# Designing a minibinder for the arsenical resistance operon repressor

A tryptophan on a β-strand is the most distinctive residue of this site on the bacterial arsenical resistance operon repressor. The rest of the site is largely helix and loop, with leucines, a glutamine and several charged side chains. Every structure and binding outcome below comes from prediction, and none has been measured.

Target sequence: MNRDLVKTAKIFKAFSVAIRLEILDLLKNGEECACVLLEKLDLTQSGLSYHMKILIESGIVTAREEGKWVYYTISEQGRQKIIQMFLSSTARN

Starting design, a 72-residue minibinder: QFTDEDIDRLERAFERLKNSDSPDDERARSEIFKQFVRAFRQSTDPAIKRQAREAIERFAGPSFSYSPRFLQ

Folding the sequences together gives this model.
């Protein structure tokens, strides 16, 4: 019964920390390099990696690798799925 | 403006810290790494931008810039 609620809660938890919302703000204008995100944030390399893993696992962010460079994008597909999860979770009868 | 001497100095500072596991040293290395990124983005001199780019590629941590596990 509660597997869907546990998965939903885990996804919503990706948005529960201010630094991850700041990362999403930086990505609003399109794809961005991991190194540029790091330069703009009060995080270490490992700290950024930790938060990006959480955002990627939620589906809101995707990553691509080009040589030694990593780039992040807000996933429109992931965004739409999460919007539908929220609407479903808060729908009135 | 970053000069080649600035980049060389930052590289030496990073090298002194690269084998440490301490959180303070990781923070210090990350702050130096951000300077490489600033030099790459802000310099108008192609030689300085190339030197900074090479520093970024050389000193990026394994969990950050090139790891299949990071992307999976």
């Amino acid at each position: 019964m509660n597997r869907d609620l546990v998965k939903t809660a885990k996804i919503f938890k990706a948005f529960s920390v201010a630094i991850r919302l700041e990362i999403l703000d930086l990505l609003k204008n399109g794809e961005e390099c991991a190194c540029v995100l790091l330069e703009k944030l009060d995080l270490t390399q490992s700290g950024l990696s930790y938060h990006m893993k959480i955002l990627i696992e939620s589906g809101i962010v995707t990553a691509r690798e080009e040589g030694k460079w990593v780039y992040y994008t807000i996933s429109e597909q992931g965004r739409q799925k999460i919007i539908q999860m929220f609407l479903s979770s808060t729908a009135r009868n | 403006q970053f000069t080649d001497e600035d980049i060389d100095r930052l590289e030496r500072a990073f090298e002194r810290l690269k084998n440490s596991d301490s959180p303070d040293d990781e923070r210090a290395r990350s702050e130096i790494f951000k300077q490489f990124v600033r030099a790459f983005r802000q310099s108008t001199d192609p030689a300085i931008k190339r030197q900074a780019r090479e520093a970024i590629e050389r000193f990026a941590g394994p969990s950050f810039s090139y790891s299949p596990r990071f992307l999976q």

The binder's second helix lies along target residues C35 to S46, and its third helix meets the tryptophan, W69. The following binder loop reaches target Q45, S49 and E65. Each candidate is made from the working design, the best so far, and compared with it.

## 1. F64->V

The binder mutation F64->V is expected to reduce affinity. F64 extends from a loop into a mostly nonpolar patch formed by target A34, C35, L38, Q45 and L48. Valine loses this patch and only grazes target V70, probably because it is too short to fill the space. Binder S63 gains contact with target Q45, but the starting design remains ahead.

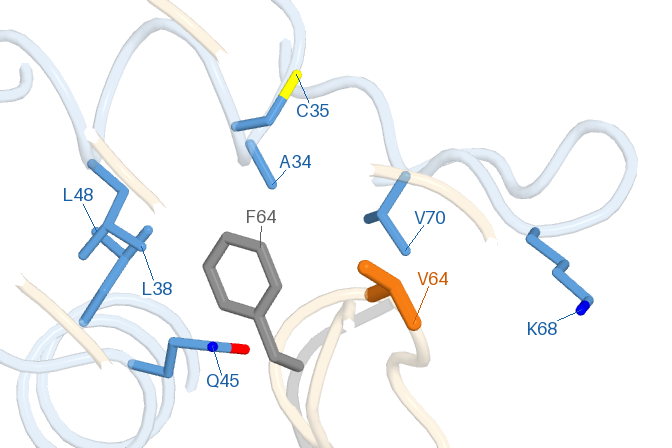
F64->V near target A34, C35, L38, Q45 and L48, with the old side chain in gray, the new one in orange and target residues in blue. Only one of the repeated predictions is pictured each time, with dashes for its possible hydrogen bonds; the text goes by what most predictions agree on, which may be fewer bonds.

## 2. R41->E

R41->E, in the second helix, is predicted to be tolerated. The arginine rests against target V36 and forms a salt bridge with target E39, but also sits near the positive charge of target K40. Glutamate gives up these interactions and brings a negative charge close to E39. The contacts do not fully explain the neutral result, though relief from K40 may offset some loss. R41 stays.

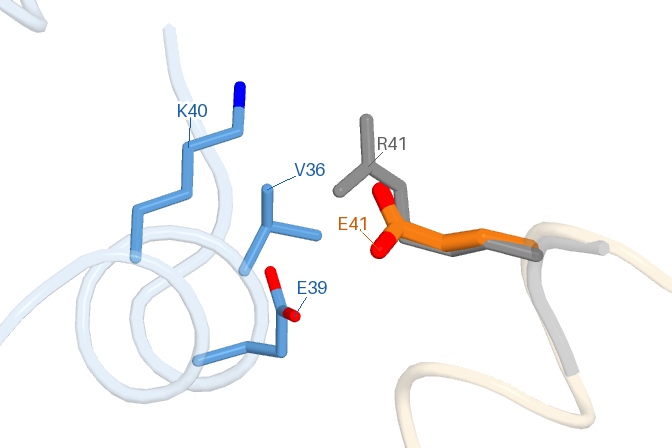
R41->E with target V36, E39 and K40.

## 3. K34->M and F64->M

With K34->M and F64->M together, predicted binding is much weaker. Binder K34, in the second helix, lies across target L38 and E39 and hydrogen bonds to the backbone of target L41 and L43. Methionine has no amino group to make those bonds, and at position 64 it replaces a rigid ring with a flexible chain. The candidate cannot be placed reliably on the target, and the loss cannot be divided between the mutations. Both are dropped.

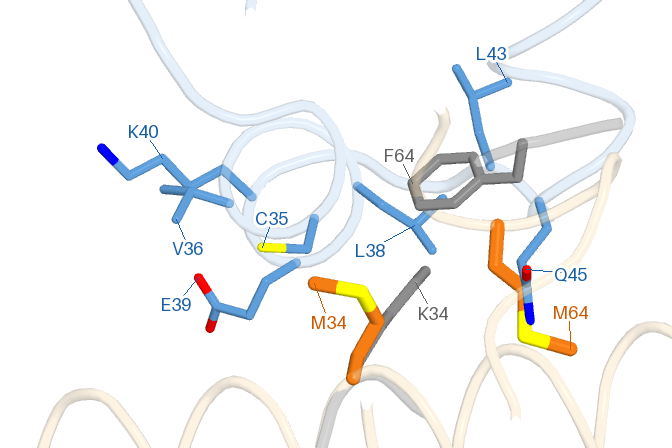
K34->M and F64->M, laid onto the earlier design's pose, with target C35, L38, E39, L43 and Q45.

## 4. K34->I

K34->I alone is predicted to be severely damaging. Again the binder's position becomes uncertain, so there are no new contacts to interpret. Isoleucine, like methionine, offers a nonpolar surface but cannot donate side-chain hydrogen bonds. The likely lesson is that the target backbone at L41 and L43 needs a polar partner, which lysine delivers at the end of a long chain. K34 is retained.

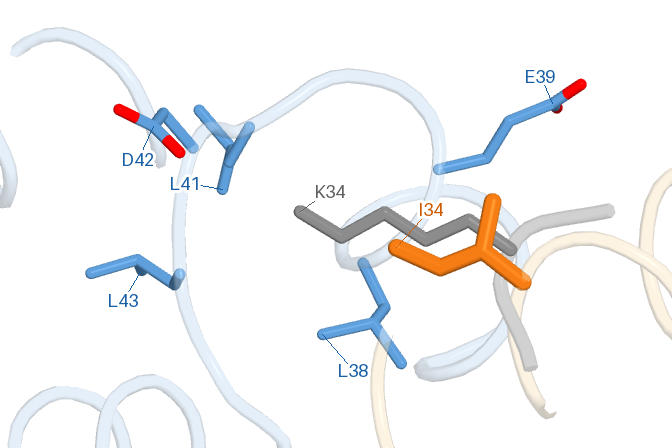
K34->I with target L38, E39, L41, D42 and L43.

## 5. I56->A and S63->G

Predicted affinity is far lower for the combination of I56->A and S63->G. Binder I56, in the third helix, leans on target W69, and alanine still touches the ring with its much smaller side chain. In the loop, binder S63 makes a backbone hydrogen bond to target S49, whereas glycine only brushes that residue. Binder E26 also stops resting against target T44. Reduced nonpolar bulk or a looser loop could be responsible, and this candidate cannot distinguish them. Neither mutation is kept.

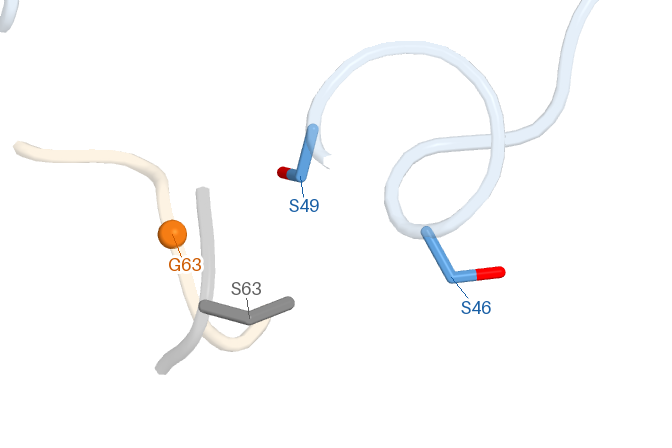
S63->G with target S46 and S49.

## 6. R38->N

R38->N is expected to hurt binding. From the second helix, binder R38 lies against target E39 and forms a salt bridge with it. The shorter, neutral asparagine hardly reaches E39, and the backbone hydrogen bond from binder G61 to target Q45 also disappears. R38 and R41 share E39 as a partner, but the results so far suggest that R38 matters more. It stays in place.

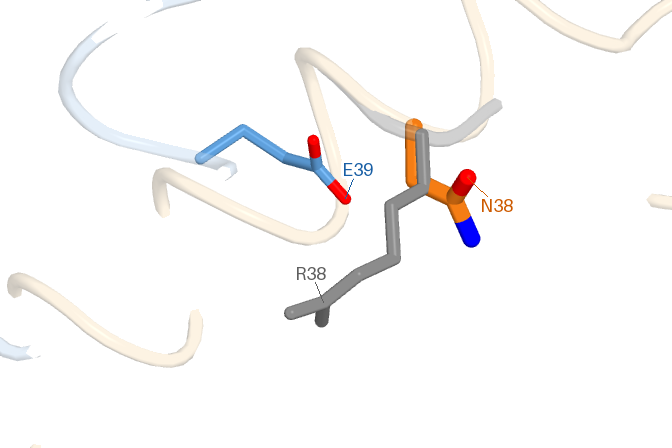
R38->N with target E39.

## 7. Y66->G

The loop mutation Y66->G is expected to enhance affinity. Tyrosine sits against target E65, while glycine makes only glancing contact with target E65, K68 and V70. The contacts alone do not account for the gain. Removing a bulky ring may let the loop settle more comfortably beside the target's strands. This candidate becomes the working design.

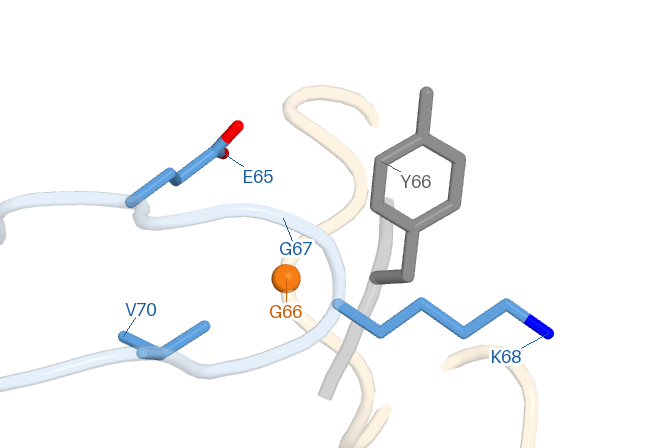
Y66->G with target E65, G67, K68 and V70.

## 8. S65->I

Next door, S65->I is predicted to be highly damaging. Binder S65 lightly touches target K68 and V70. Isoleucine adds W69 to these faint contacts without settling against any of them, and binder P68 loses its contact with target E65. A bulky, β-branched residue may distort this part of the loop, though the contact changes are small for so large an effect. Serine remains.

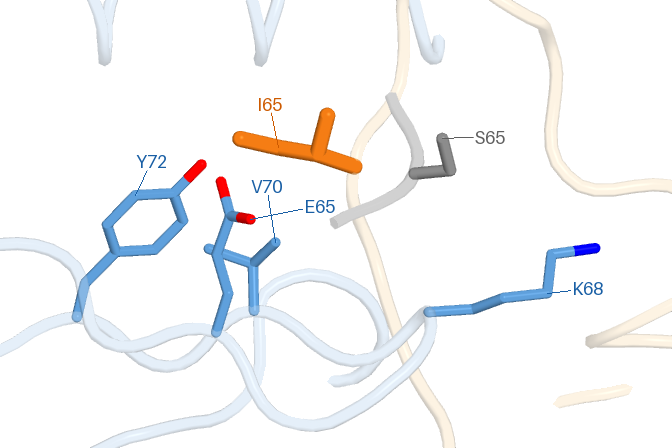
S65->I with target E65, K68, V70 and Y72.

## 9. F40->W and G61->E

Together, F40->W and G61->E are predicted to be advantageous. Binder F40, in the second helix, scarcely reaches target W69, whereas the larger tryptophan rests against it. In the loop, E61 keeps the backbone hydrogen bond that glycine makes to target Q45 and adds close contact with that residue. Binder F59 gains a backbone hydrogen bond to Q45 as well.

Both mutations plausibly improve the fit, one through aromatic contact and the other around the glutamine, but neither is tested alone. The working design now carries both, along with Y66->G.

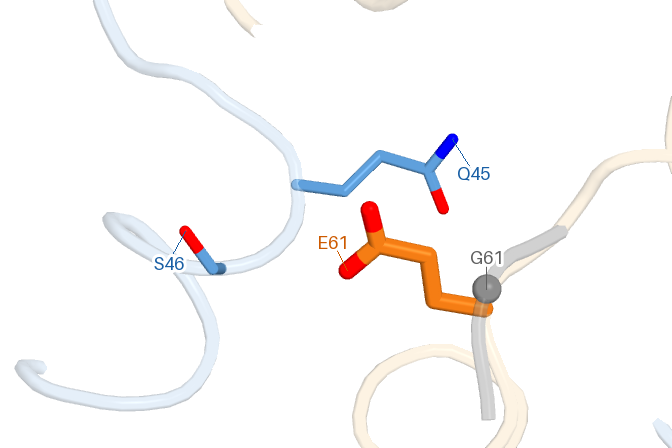
G61->E with target Q45 and S46.

## 10. S63->G

On its own, S63->G leaves predicted affinity essentially unchanged. As in candidate 5, the backbone hydrogen bond to target S49 gives way to a faint contact, so that bond appears dispensable here. This casts suspicion on I56->A for the earlier loss. The inference is tentative, because the working design has since changed, including at nearby positions 61 and 66. S63 is kept.

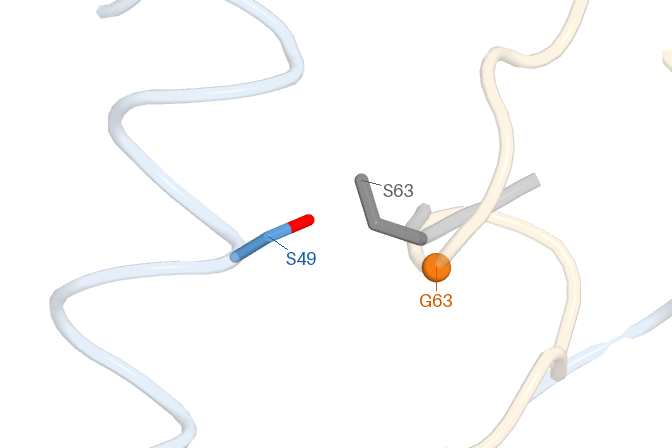
S63->G with target S49.

## 11. F59->V

Predicted binding is weaker with F59->V, in the third helix. Binder F59 engages target Q45 through a backbone hydrogen bond, and with valine only a marginal contact remains. Since the bond comes from the main chain, the side chain presumably acts indirectly. Valine branches close to the backbone and is relatively unfavorable in helices, so it may disturb the geometry the bond needs. The mutation is discarded.

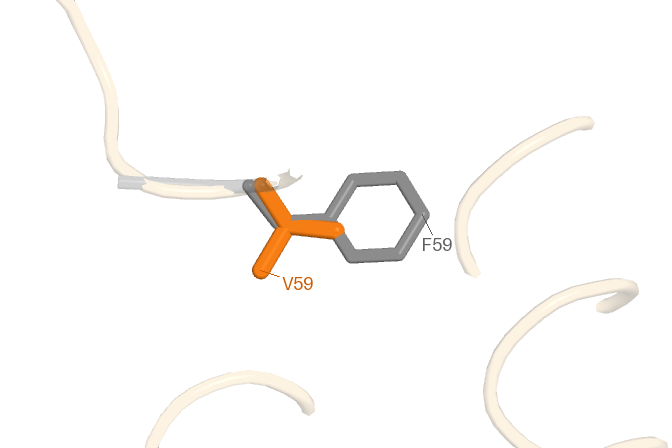
F59->V, with no target residue close enough to be drawn.

## 12. F70->Y

F70->Y is expected to neither help nor hurt. Binder F70, in a loop, lies against target S49, K53 and I56. Tyrosine differs by just a hydroxyl group, yet holds no consistent contact with the target. Meanwhile, binder F64 gains a backbone hydrogen bond to target S49. That bond may compensate, or the ring's contacts may contribute little to begin with. The working design keeps phenylalanine.

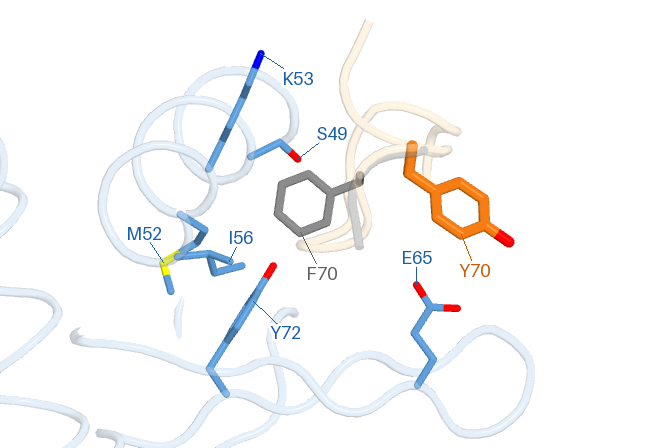
F70->Y with target S49, M52, K53 and I56.

## 13. E26->P

E26->P is expected to reduce affinity sharply. Binder E26, in the second helix, rests against target T44 and hydrogen bonds to target S46. Proline loses the bond and barely meets T44. It also lacks a backbone NH and can bend a helix, so the damage may reflect altered shape as well as the missing carboxylate. E26 stays.

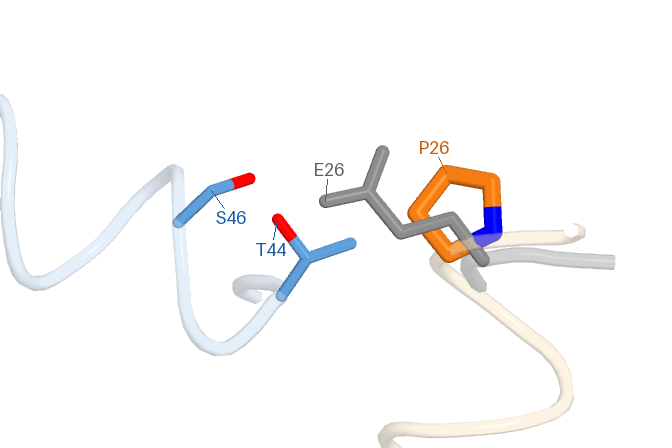
E26->P with target T44 and S46.

## 14. S30->T and R41->L

Pairing S30->T with R41->L, both in the second helix, gives much lower predicted affinity. In the working design, binder S30 sits against target T44 and hydrogen bonds to the Q45 backbone, while R41 engages target V36 and E39. The candidate is modelled on a different surface: T30 meets target F12, and L41 contacts target R79, I82 and I83, with a backbone hydrogen bond to R79. The bonds from binder K34 to target L43 and from binder F59 to target Q45 are lost.

Threonine's extra methyl might crowd the original site, or leucine might favor a competing nonpolar patch. Candidate 2 suggests that losing the arginine is not enough by itself, but says little about adding leucine. Neither mutation is carried forward.

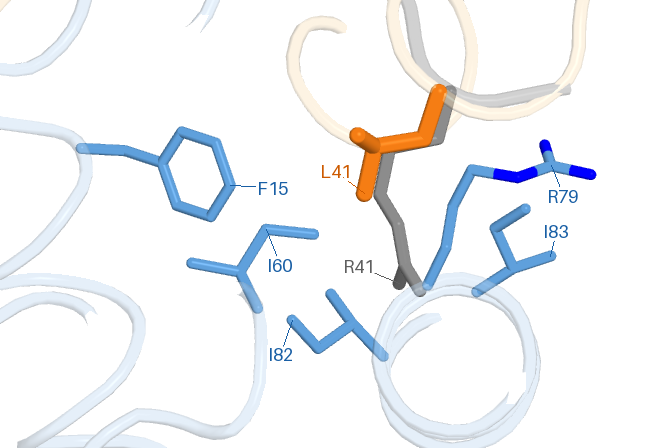
R41->L, with the old binder laid onto the new pose, near target F15, I60, R79, I82 and I83.

## 15. F59->Y

Predicted affinity holds steady with F59->Y. Unlike valine, tyrosine preserves the backbone hydrogen bond to target Q45, consistent with its similarity to phenylalanine. Elsewhere, binder F64 gains a backbone hydrogen bond to target S49, and binder F70 loses contact with target K53. With no clear net benefit, F59 remains.

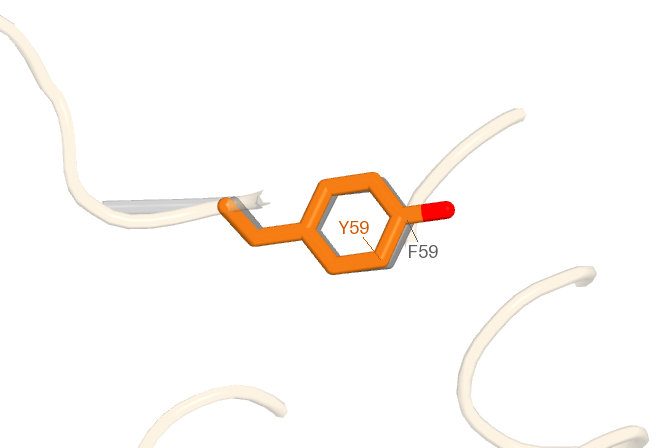
F59->Y, with no target residue near enough to show.

## 16. F59->K and G66->S

The pair F59->K and G66->S is predicted to be tolerated. Lysine also maintains the backbone hydrogen bond to target Q45, suggesting that position 59 needs no aromatic ring. Serine, like glycine, only skims target E65 and V70, which fits the idea that small size suits position 66. Binder S67 gains close contact and hydrogen bonds with target E65, while binder F70 loses target K53. Opposing effects could be hidden within the pair, and the working design is unchanged.

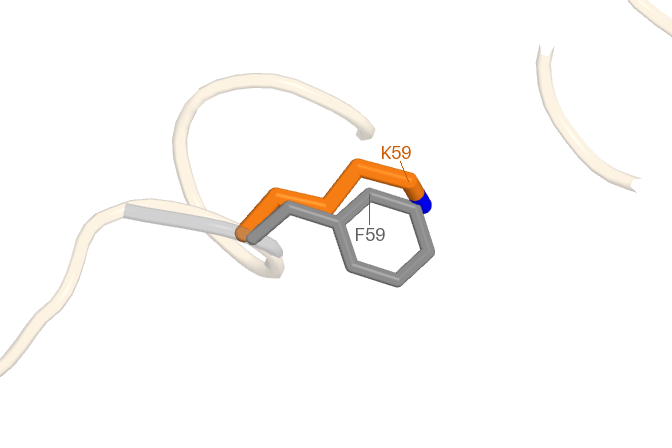
F59->K, with no target residue within drawing range.

## The final design

The best design overall is candidate 9, carrying F40->W, G61->E and Y66->G. Its predicted binding is much stronger than that of the start, and its interface is modelled with confidence.

Final sequence: QFTDEDIDRLERAFERLKNSDSPDDERARSEIFKQFVRAWRQSTDPAIKRQAREAIERFAEPSFSGSPRFLQ

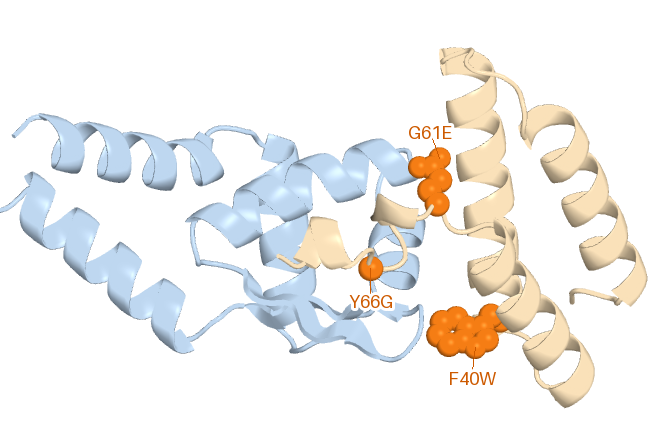
The whole final complex, with the target in pale blue, the binder in pale orange and side chains that differ from the start as orange spheres.

## What this target wants from a binder

The predictions favor a helix with well-placed polar side chains: lysine at binder position 34 for the target backbone at L41 and L43, arginine at 38 for target E39, and glutamate at 26 for target T44 and S46. They also favor a large nonpolar residue at 64, with phenylalanine the best tried, for the patch around target L38 and L48.

Binder W40 and I56 against target W69, E61 against target Q45, and S30 beside target T44 belong to the favored interface, although their individual contributions are unresolved. In the loop, the predictions prefer small residues at 65 and 66. Positions 41, 63 and 70 accept some change, as does 59 when its backbone bond to Q45 survives.

The predictions argue against nonpolar replacements for K34, proline at 26, asparagine at 38, valine at 59 or 64, and bulky side chains at 65 or 66.